The target was a BLUF domain-containing protein from Sphingomonas.

Target sequence: MYRVVFTSRASSNFSRAEIKALCEAAAVRNEVNGITGLFLSDGSRFLQVIEGEEEDVDDLMRRIARNPRHHDIIIVSSHRIEHREFHNRTMSQPLYGVGDDPDDYVERIKEELKEVSDDHLKAMFIGFAFLARNARFRYE

Starting nanobody (VHH), numbered sequentially along the chain: QVQLQESGGGLVQPGGSLRLSCAASGSIRGFFFMGWYRQPPGKQREWVATIVADGSKIYADSVKGRFAISRDNAKNTVYLQMNDLKPEDTAVYYCNAFSTDYNSWGQGTQVTVSS

Structure prediction before any mutation:
Amino acid sequence: MYRVVFTSRASSNFSRAEIKALCEAAAVRNEVNGITGLFLSDGSRFLQVIEGEEEDVDDLMRRIARNPRHHDIIIVSSHRIEHREFHNRTMSQPLYGVGDDPDDYVERIKEELKEVSDDHLKAMFIGFAFLARNARFRYE
Amino acid sequence: QVQLQESGGGLVQPGGSLRLSCAASGSIRGFFFMGWYRQPPGKQREWVATIVADGSKIYADSVKGRFAISRDNAKNTVYLQMNDLKPEDTAVYYCNAFSTDYNSWGQGTQVTVSS
């Protein structure tokens, strides 16, 4: 079992609808491939964690690296794990209160992470959520 | 790229205190978190403490109650106050910061706890 955490920058600013569509498409593919994880975005930047068997994670990371929708991928961590932290999430972005109530958004992310036992992993996602809480998405 | 530089290490007796500083070459307001790791002699690097962008702080169990992390955004500096130091705290201490753009590490500062 393997986990990769990485960041990247979007090639253009994304709308909320586009982010939702990206997450839904990723969730379908990840379910088939036994991948679980979490995806956060402020419209211009991405933070992701993916978990699965090493071969499946490697295949996904290669596909992610070729995706023209983002660039400047930075691996935060990549290592073997005994157990998943995101058991029933094939890829999810908690629906946004971003822009309406920034403190509520951060609290929702903390609630989403309450079952995660790795405090450092939680800190990564909470830190991103805090910085993203006032994000402005592109209008459609 | 933001550069990090640690200072404040040295030789201290058991039960003593040190304050480490990590000065950044630019603004630290954009980091998800900043923190401290240490590498004891002959061992792997291990996490010590993290300050998260929202101001929350987390610590490794081995240092809880003895170490305190803080930051000063105006000085672009993160601190580690180390109290009640023990021989097992002997290590090279590294500052680390993460954002979407950077995974930055300092060069390290030696802390030695010995009588």

All structures and binding outcomes described here were predicted by computation, and none was measured in an assay.

The first mutant carried T100→F in the binder's CDR3, where threonine had made a backbone hydrogen bond to the target's T7 and packed against T7, R45 and F128. Predicted binding was improved, and the swap was kept. Phenylalanine preserved these contacts and also reached the target's S8 and R9, although the binder's F32 lost touch with T7. The ring probably covered surface that threonine had been too small to reach.

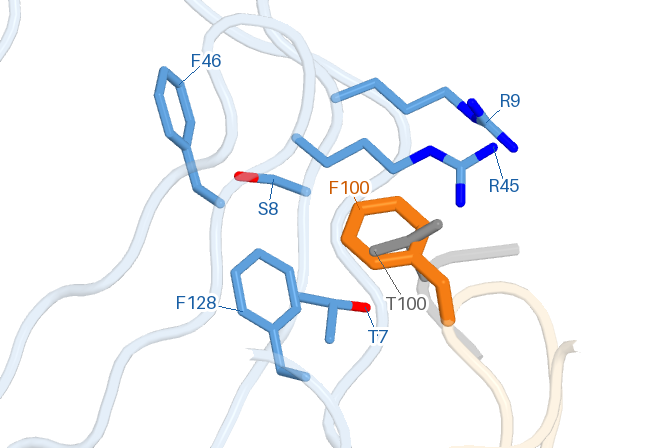
The T100→F site, with the old side chain in gray, the new one in orange, and target residues including T7, S8, R9, R45 and F128 in blue. Each close-up shows one of several predicted models, with close polar atoms joined by dashes; a bond that most other predictions lack is treated as absent in the text.

The next mutant combined G30→W + F31→R + F32→H in CDR1. G30 and F31 had only grazed the target's L131, whereas F32 had rested on the helical residues G127, F128 and L131. The calculation strongly disfavored this combination, and it was dropped. No reliable pose emerged. A more polar ring at 32 may have suited the nonpolar helix poorly, but its effect could not be separated from the others.

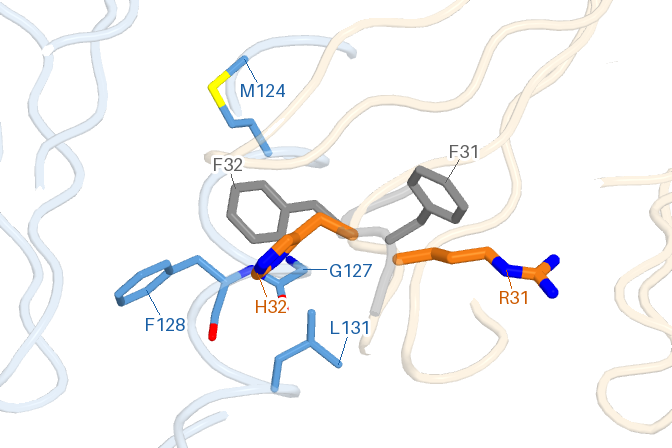
F31→R and F32→H laid onto the earlier pose, beside target M124, G127, F128 and L131.

G30→L + F100→G changed both the glycine at the edge of the target's L131 and the ring lying across T7, S8, R9, R45 and F128. This mutant was expected to be a much weaker binder than the best design so far and was discarded. L30 still only brushed L131, while G100 retained just the backbone hydrogen bond to T7. Lost packing at 100 was the likelier cause, although neither swap was tested alone.

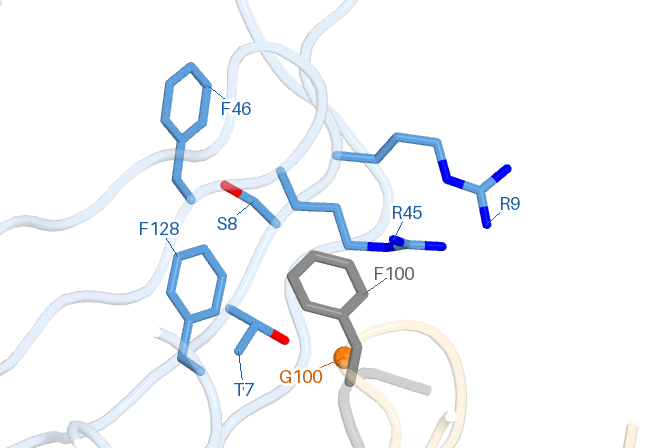
F100→G among target T7, S8, R9, R45 and F128.

F32→D + I58→T + D101→E involved all three loops. F32 had packed on the target's G127, F128 and L131, I58 in CDR2 had touched D119, and D101 had formed a salt bridge with R9. Predicted binding was greatly reduced, and the swaps were set aside. The complex could not be modelled with confidence. Burying a carboxylate against a hydrophobic helix is costly, which made D32 a plausible but unproven cause.

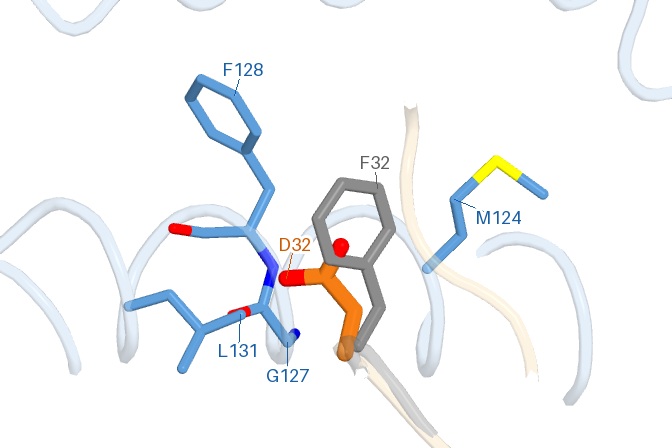
F32→D laid onto the earlier pose, facing target M124, G127, F128 and L131.

F32→I alone put a branched aliphatic side chain in place of the ring on the target's G127, F128 and L131. Predicted binding was essentially unchanged, so phenylalanine stayed. Isoleucine held G127 and F128 and exchanged L131 for M124, while the binder's A53 lost contact with F130, and F100 with R9. An aromatic ring was apparently unnecessary when another hydrophobic group took its place.

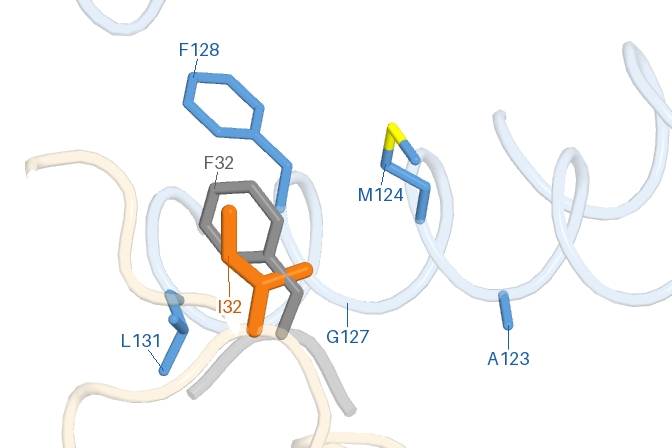
F32→I against target M124, G127, F128 and L131.

G30→S added a small polar side chain where the binder had scarcely met the target's L131. The calculation showed no real preference, and the swap was not retained. Serine remained just as peripheral, which probably explained the result, and a new contact between the binder's F98 and the target's M124 brought no evident benefit.

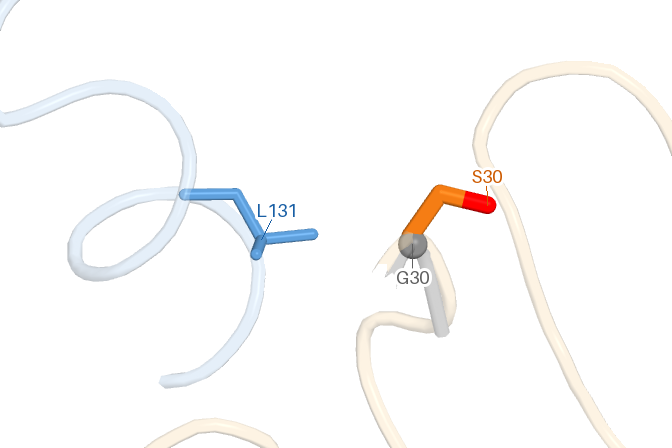
G30→S near target L131.

Y102→G removed a CDR3 side chain that had no persistent contact with the target. The mutant was expected to be a stronger binder and became the best design so far. Glycine made no steady contact either, but the binder's F33 gained the target's H120, and F98 gained M124. The benefit was presumably indirect, perhaps arising because a less bulky, more flexible loop let neighboring residues settle against the helix.

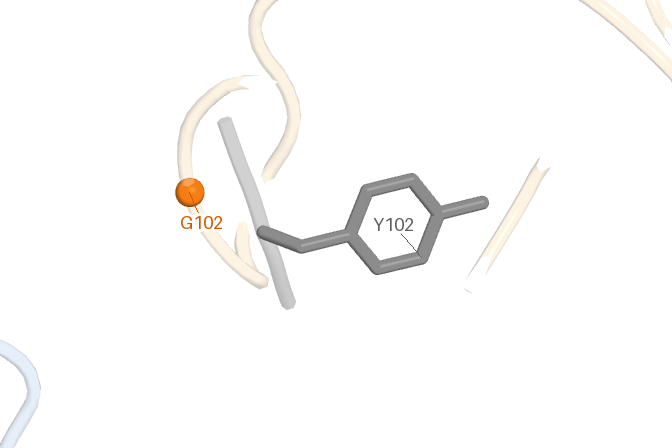
Y102→G, with no target residue near enough to be drawn.

G30→E placed a charge at the CDR1 position that skirted the target's L131. Predicted binding stayed about the same, and glycine was kept. Glutamate hardly touched L131 and probably remained exposed to solvent, where its charge would matter little.

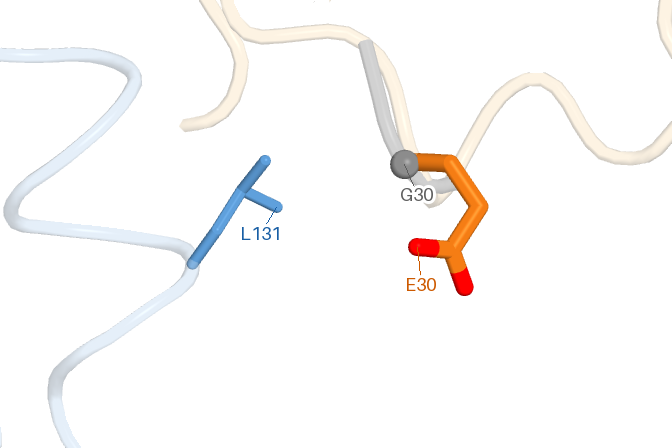
G30→E near target L131.

F32→M replaced a ring that by then contacted the target's M124, G127, F128 and L131. The calculation rated the mutant about level with the best design so far, and it was not adopted. Methionine packed only on G127 and F128, suggesting that nonpolar cover of this central patch was sufficient.

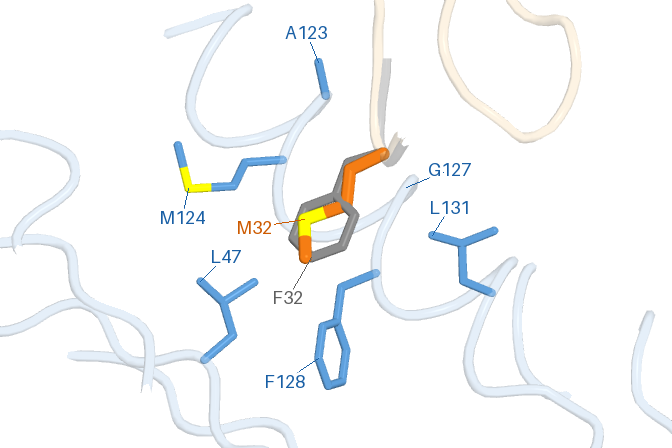
F32→M beside target M124, G127, F128 and L131.

F32→I + I58→M paired a swap at the same ring with one in CDR2, where isoleucine had touched only the target's D119. The pair was favored by the calculation, and both swaps were carried forward. I32 packed on M124, G127 and F128, and M58 extended along D119, K122 and A123, although the binder's framework W47 lost H120. Because F32→I had been neutral earlier, methionine's longer reach was a reasonable explanation, but I58→M was never tested alone.

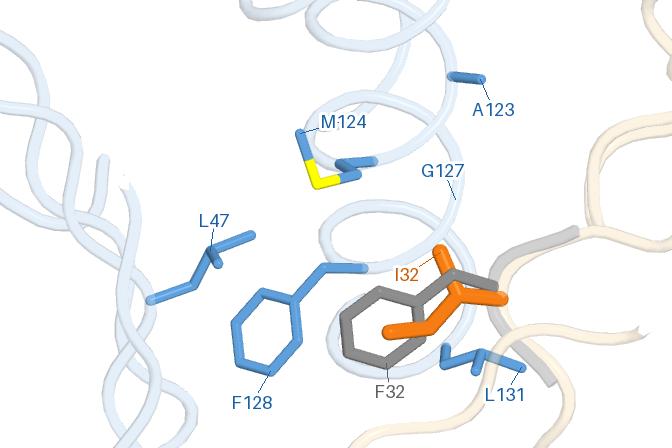
F32→I, in the mutant also carrying I58→M, beside target M124, G127, F128 and L131.

I32→K + S56→R + D101→H altered the isoleucine on the target's M124, G127 and F128, a CDR2 serine that barely reached K110, and the aspartate paired with R9. Predicted binding fell sharply, and none of the swaps was kept. There was no dependable pose to inspect. Lysine on the hydrophobic patch, arginine near the target's K110 and loss of the salt bridge could each have contributed.

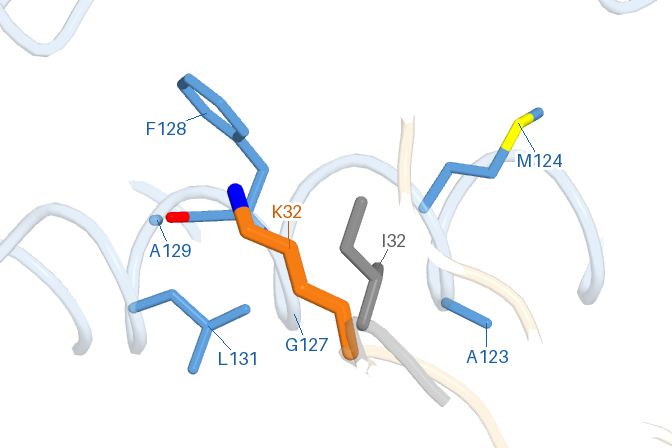
I32→K laid onto the earlier pose, near target M124, G127, F128 and L131.

F33→W + A53→I + F100→E made one swap in each loop. F33 had packed on the target's H120, A123 and M124, A53 on F130 and L131, and F100 on T7, S8, R9, R45 and F128. Predicted binding was improved, making this the best design so far.

The binder shifted on the target. W33 now lay against the strand residues T7 and L47 as well as M124, I53 rested on F130, and E100 made backbone hydrogen bonds with R9 and R45. The binder's I32 traded M124 and F128 for L131, its framework Y37 packed on V76 and H120, and V52 left I126. The larger tryptophan may have bridged strand and helix, while glutamate may have suited the nearby arginines, but no single swap could be credited.

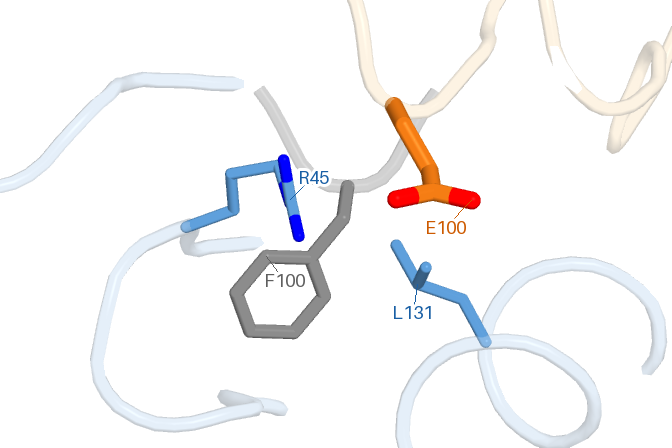
F100→E near target R45 and L131, with the old binder laid onto the new pose.

D101→K reversed the charge of a binder residue that, in the shifted pose, only grazed the target's R9. Predicted binding was effectively unchanged, and aspartate remained. Lysine was equally marginal to the interface. With the earlier salt bridge already gone, charge at this position seemed to matter little.

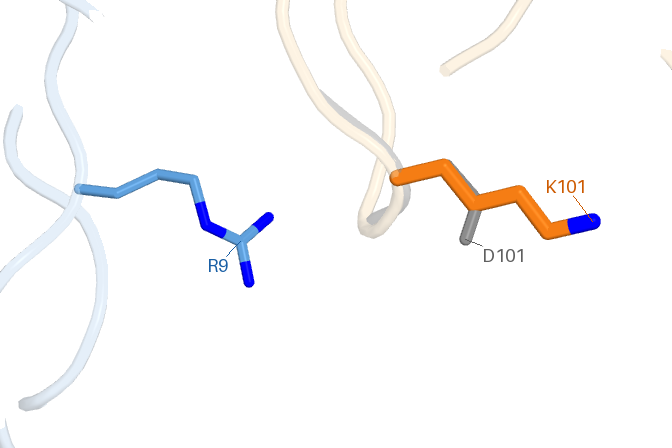
D101→K near target R9.

M58→N shortened the CDR2 side chain lying along the target's D119, K122 and A123. The mutant was expected to bind about as well as the best design so far and was not taken forward. Asparagine touched only A123, while the binder's framework Q44 gained a hydrogen bond to the target's Y2. Either that bond compensated, or methionine's reach was not essential in this pose.

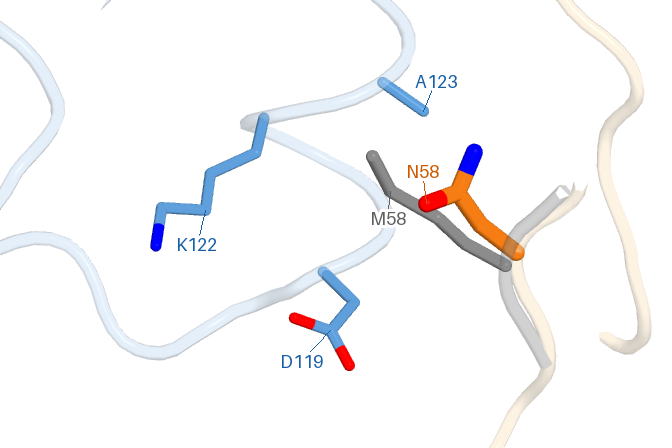
M58→N alongside target D119, K122 and A123.

D54→L + F98→L + N103→L introduced leucines in CDR2 and CDR3. D54 had packed on the target's F130, F98 had packed on T7, F128 and L131, and N103 had hydrogen-bonded to T7 while touching I74. The mutant was heavily disfavored by the calculation and was dropped. L54 still met F130, but L98 barely reached F128 and L131, and L103 packed on I74 and V76 without the hydrogen bond. The binder's W33 also slid from T7 and L47 to V76, which Y37 no longer touched. The smaller side chain at 98 and the missing polar group at 103 may together have loosened the fit.

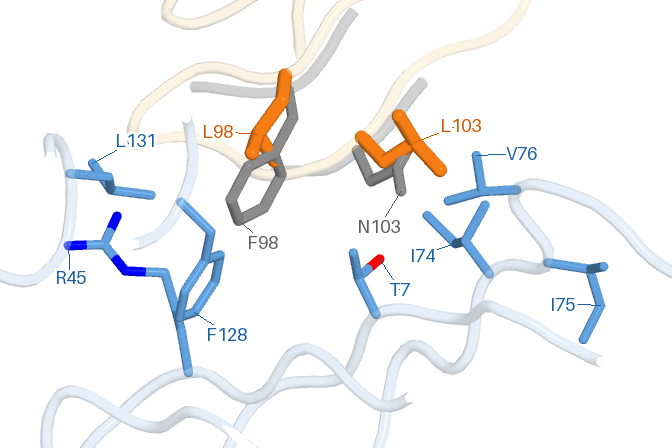
F98→L and N103→L among target T7, I74, V76, F128 and L131.

N103→D exchanged an amide for a carboxylate at the binder position that hydrogen-bonded to the target's T7 and packed on I74. Predicted binding was markedly reduced, so asparagine was retained. Aspartate kept both contacts, which therefore did not explain the result. However, the framework lost the packing of Q44 on the target's H79 and the hydrogen bond from W105 to the backbone of I75. A charge beside the nonpolar I74 may have been poorly accommodated, disturbing the framework's seat on that strand.

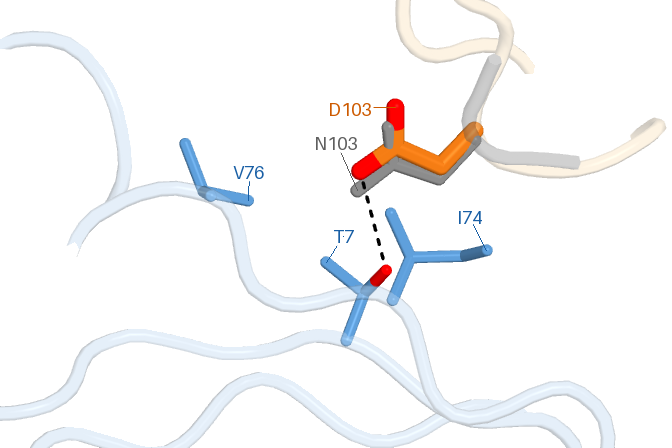
N103→D beside target T7, I74 and V76.

I32→P + I53→Q + N103→D changed the isoleucine on the target's G127 and L131, the isoleucine on F130, and the asparagine at T7 and I74. A far weaker binder was expected, and the mutant was set aside. P32 and Q53 kept their predecessors' partners, but D103 lost the hydrogen bond to T7. The binder's W33 left T7 and gained G127 and F128, V52 gained F130, and the same Q44 and W105 contacts disappeared again. N103→D alone could have accounted for the decline, so the other swaps could not be judged.

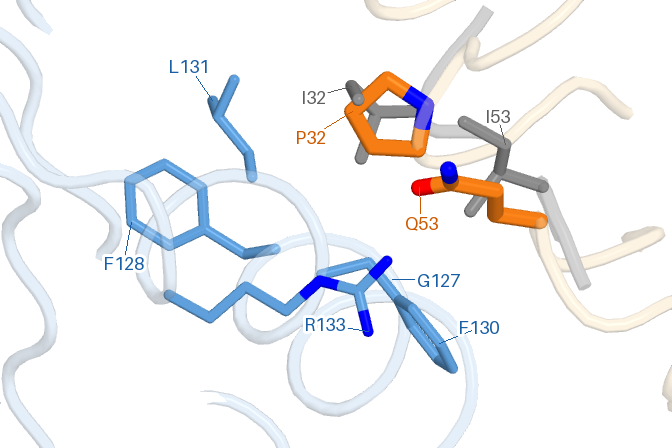
I32→P and I53→Q near target G127, F128, F130 and L131.

The best design overall carried F32→I + F33→W + A53→I + I58→M + T100→E + Y102→G. Its interface was modelled confidently, and its predicted binding was greatly improved over that of the starting nanobody.

Final sequence: QVQLQESGGGLVQPGGSLRLSCAASGSIRGFIWMGWYRQPPGKQREWVATIVIDGSKMYADSVKGRFAISRDNAKNTVYLQMNDLKPEDTAVYYCNAFSEDGNSWGQGTQVTVSS

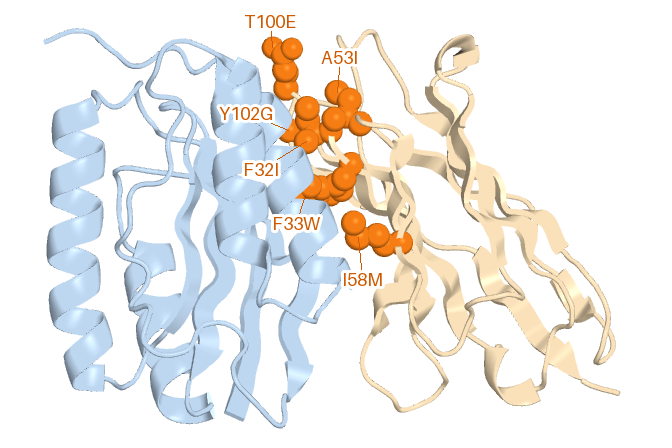
The final complex, with the target in pale blue, the binder in pale orange, and side chains differing from the start as orange spheres.

Taken together, the predictions favored a binder that covered both the target's helix from D119 to L131 and the adjacent strands. Position 32 suited a hydrophobic side chain, with phenylalanine, isoleucine and methionine performing similarly. In the best design, the aromatic W33 and F98 spanned strand and helix, I53 lay on the target's F130, and M58 ran along the helix, although asparagine also served there. Near the target's R9 and R45, position 100 accepted phenylalanine or, with W33 and I53 in the shifted pose, glutamate. Glycine was preferred to tyrosine at 102. The neutral amide of N103 was favored beside the target's T7 and I74, with the framework's Y37, Q44, W47 and W105 extending the interface.

Little was gained from small or acidic swaps at 30, or from reversing the charge at 101 in the final pose. The clearest swap to avoid was aspartate at 103. The calculations also argued against polar or charged residues at 32, leucine at 98 and glycine at 100, though less firmly, because each appeared only alongside other swaps.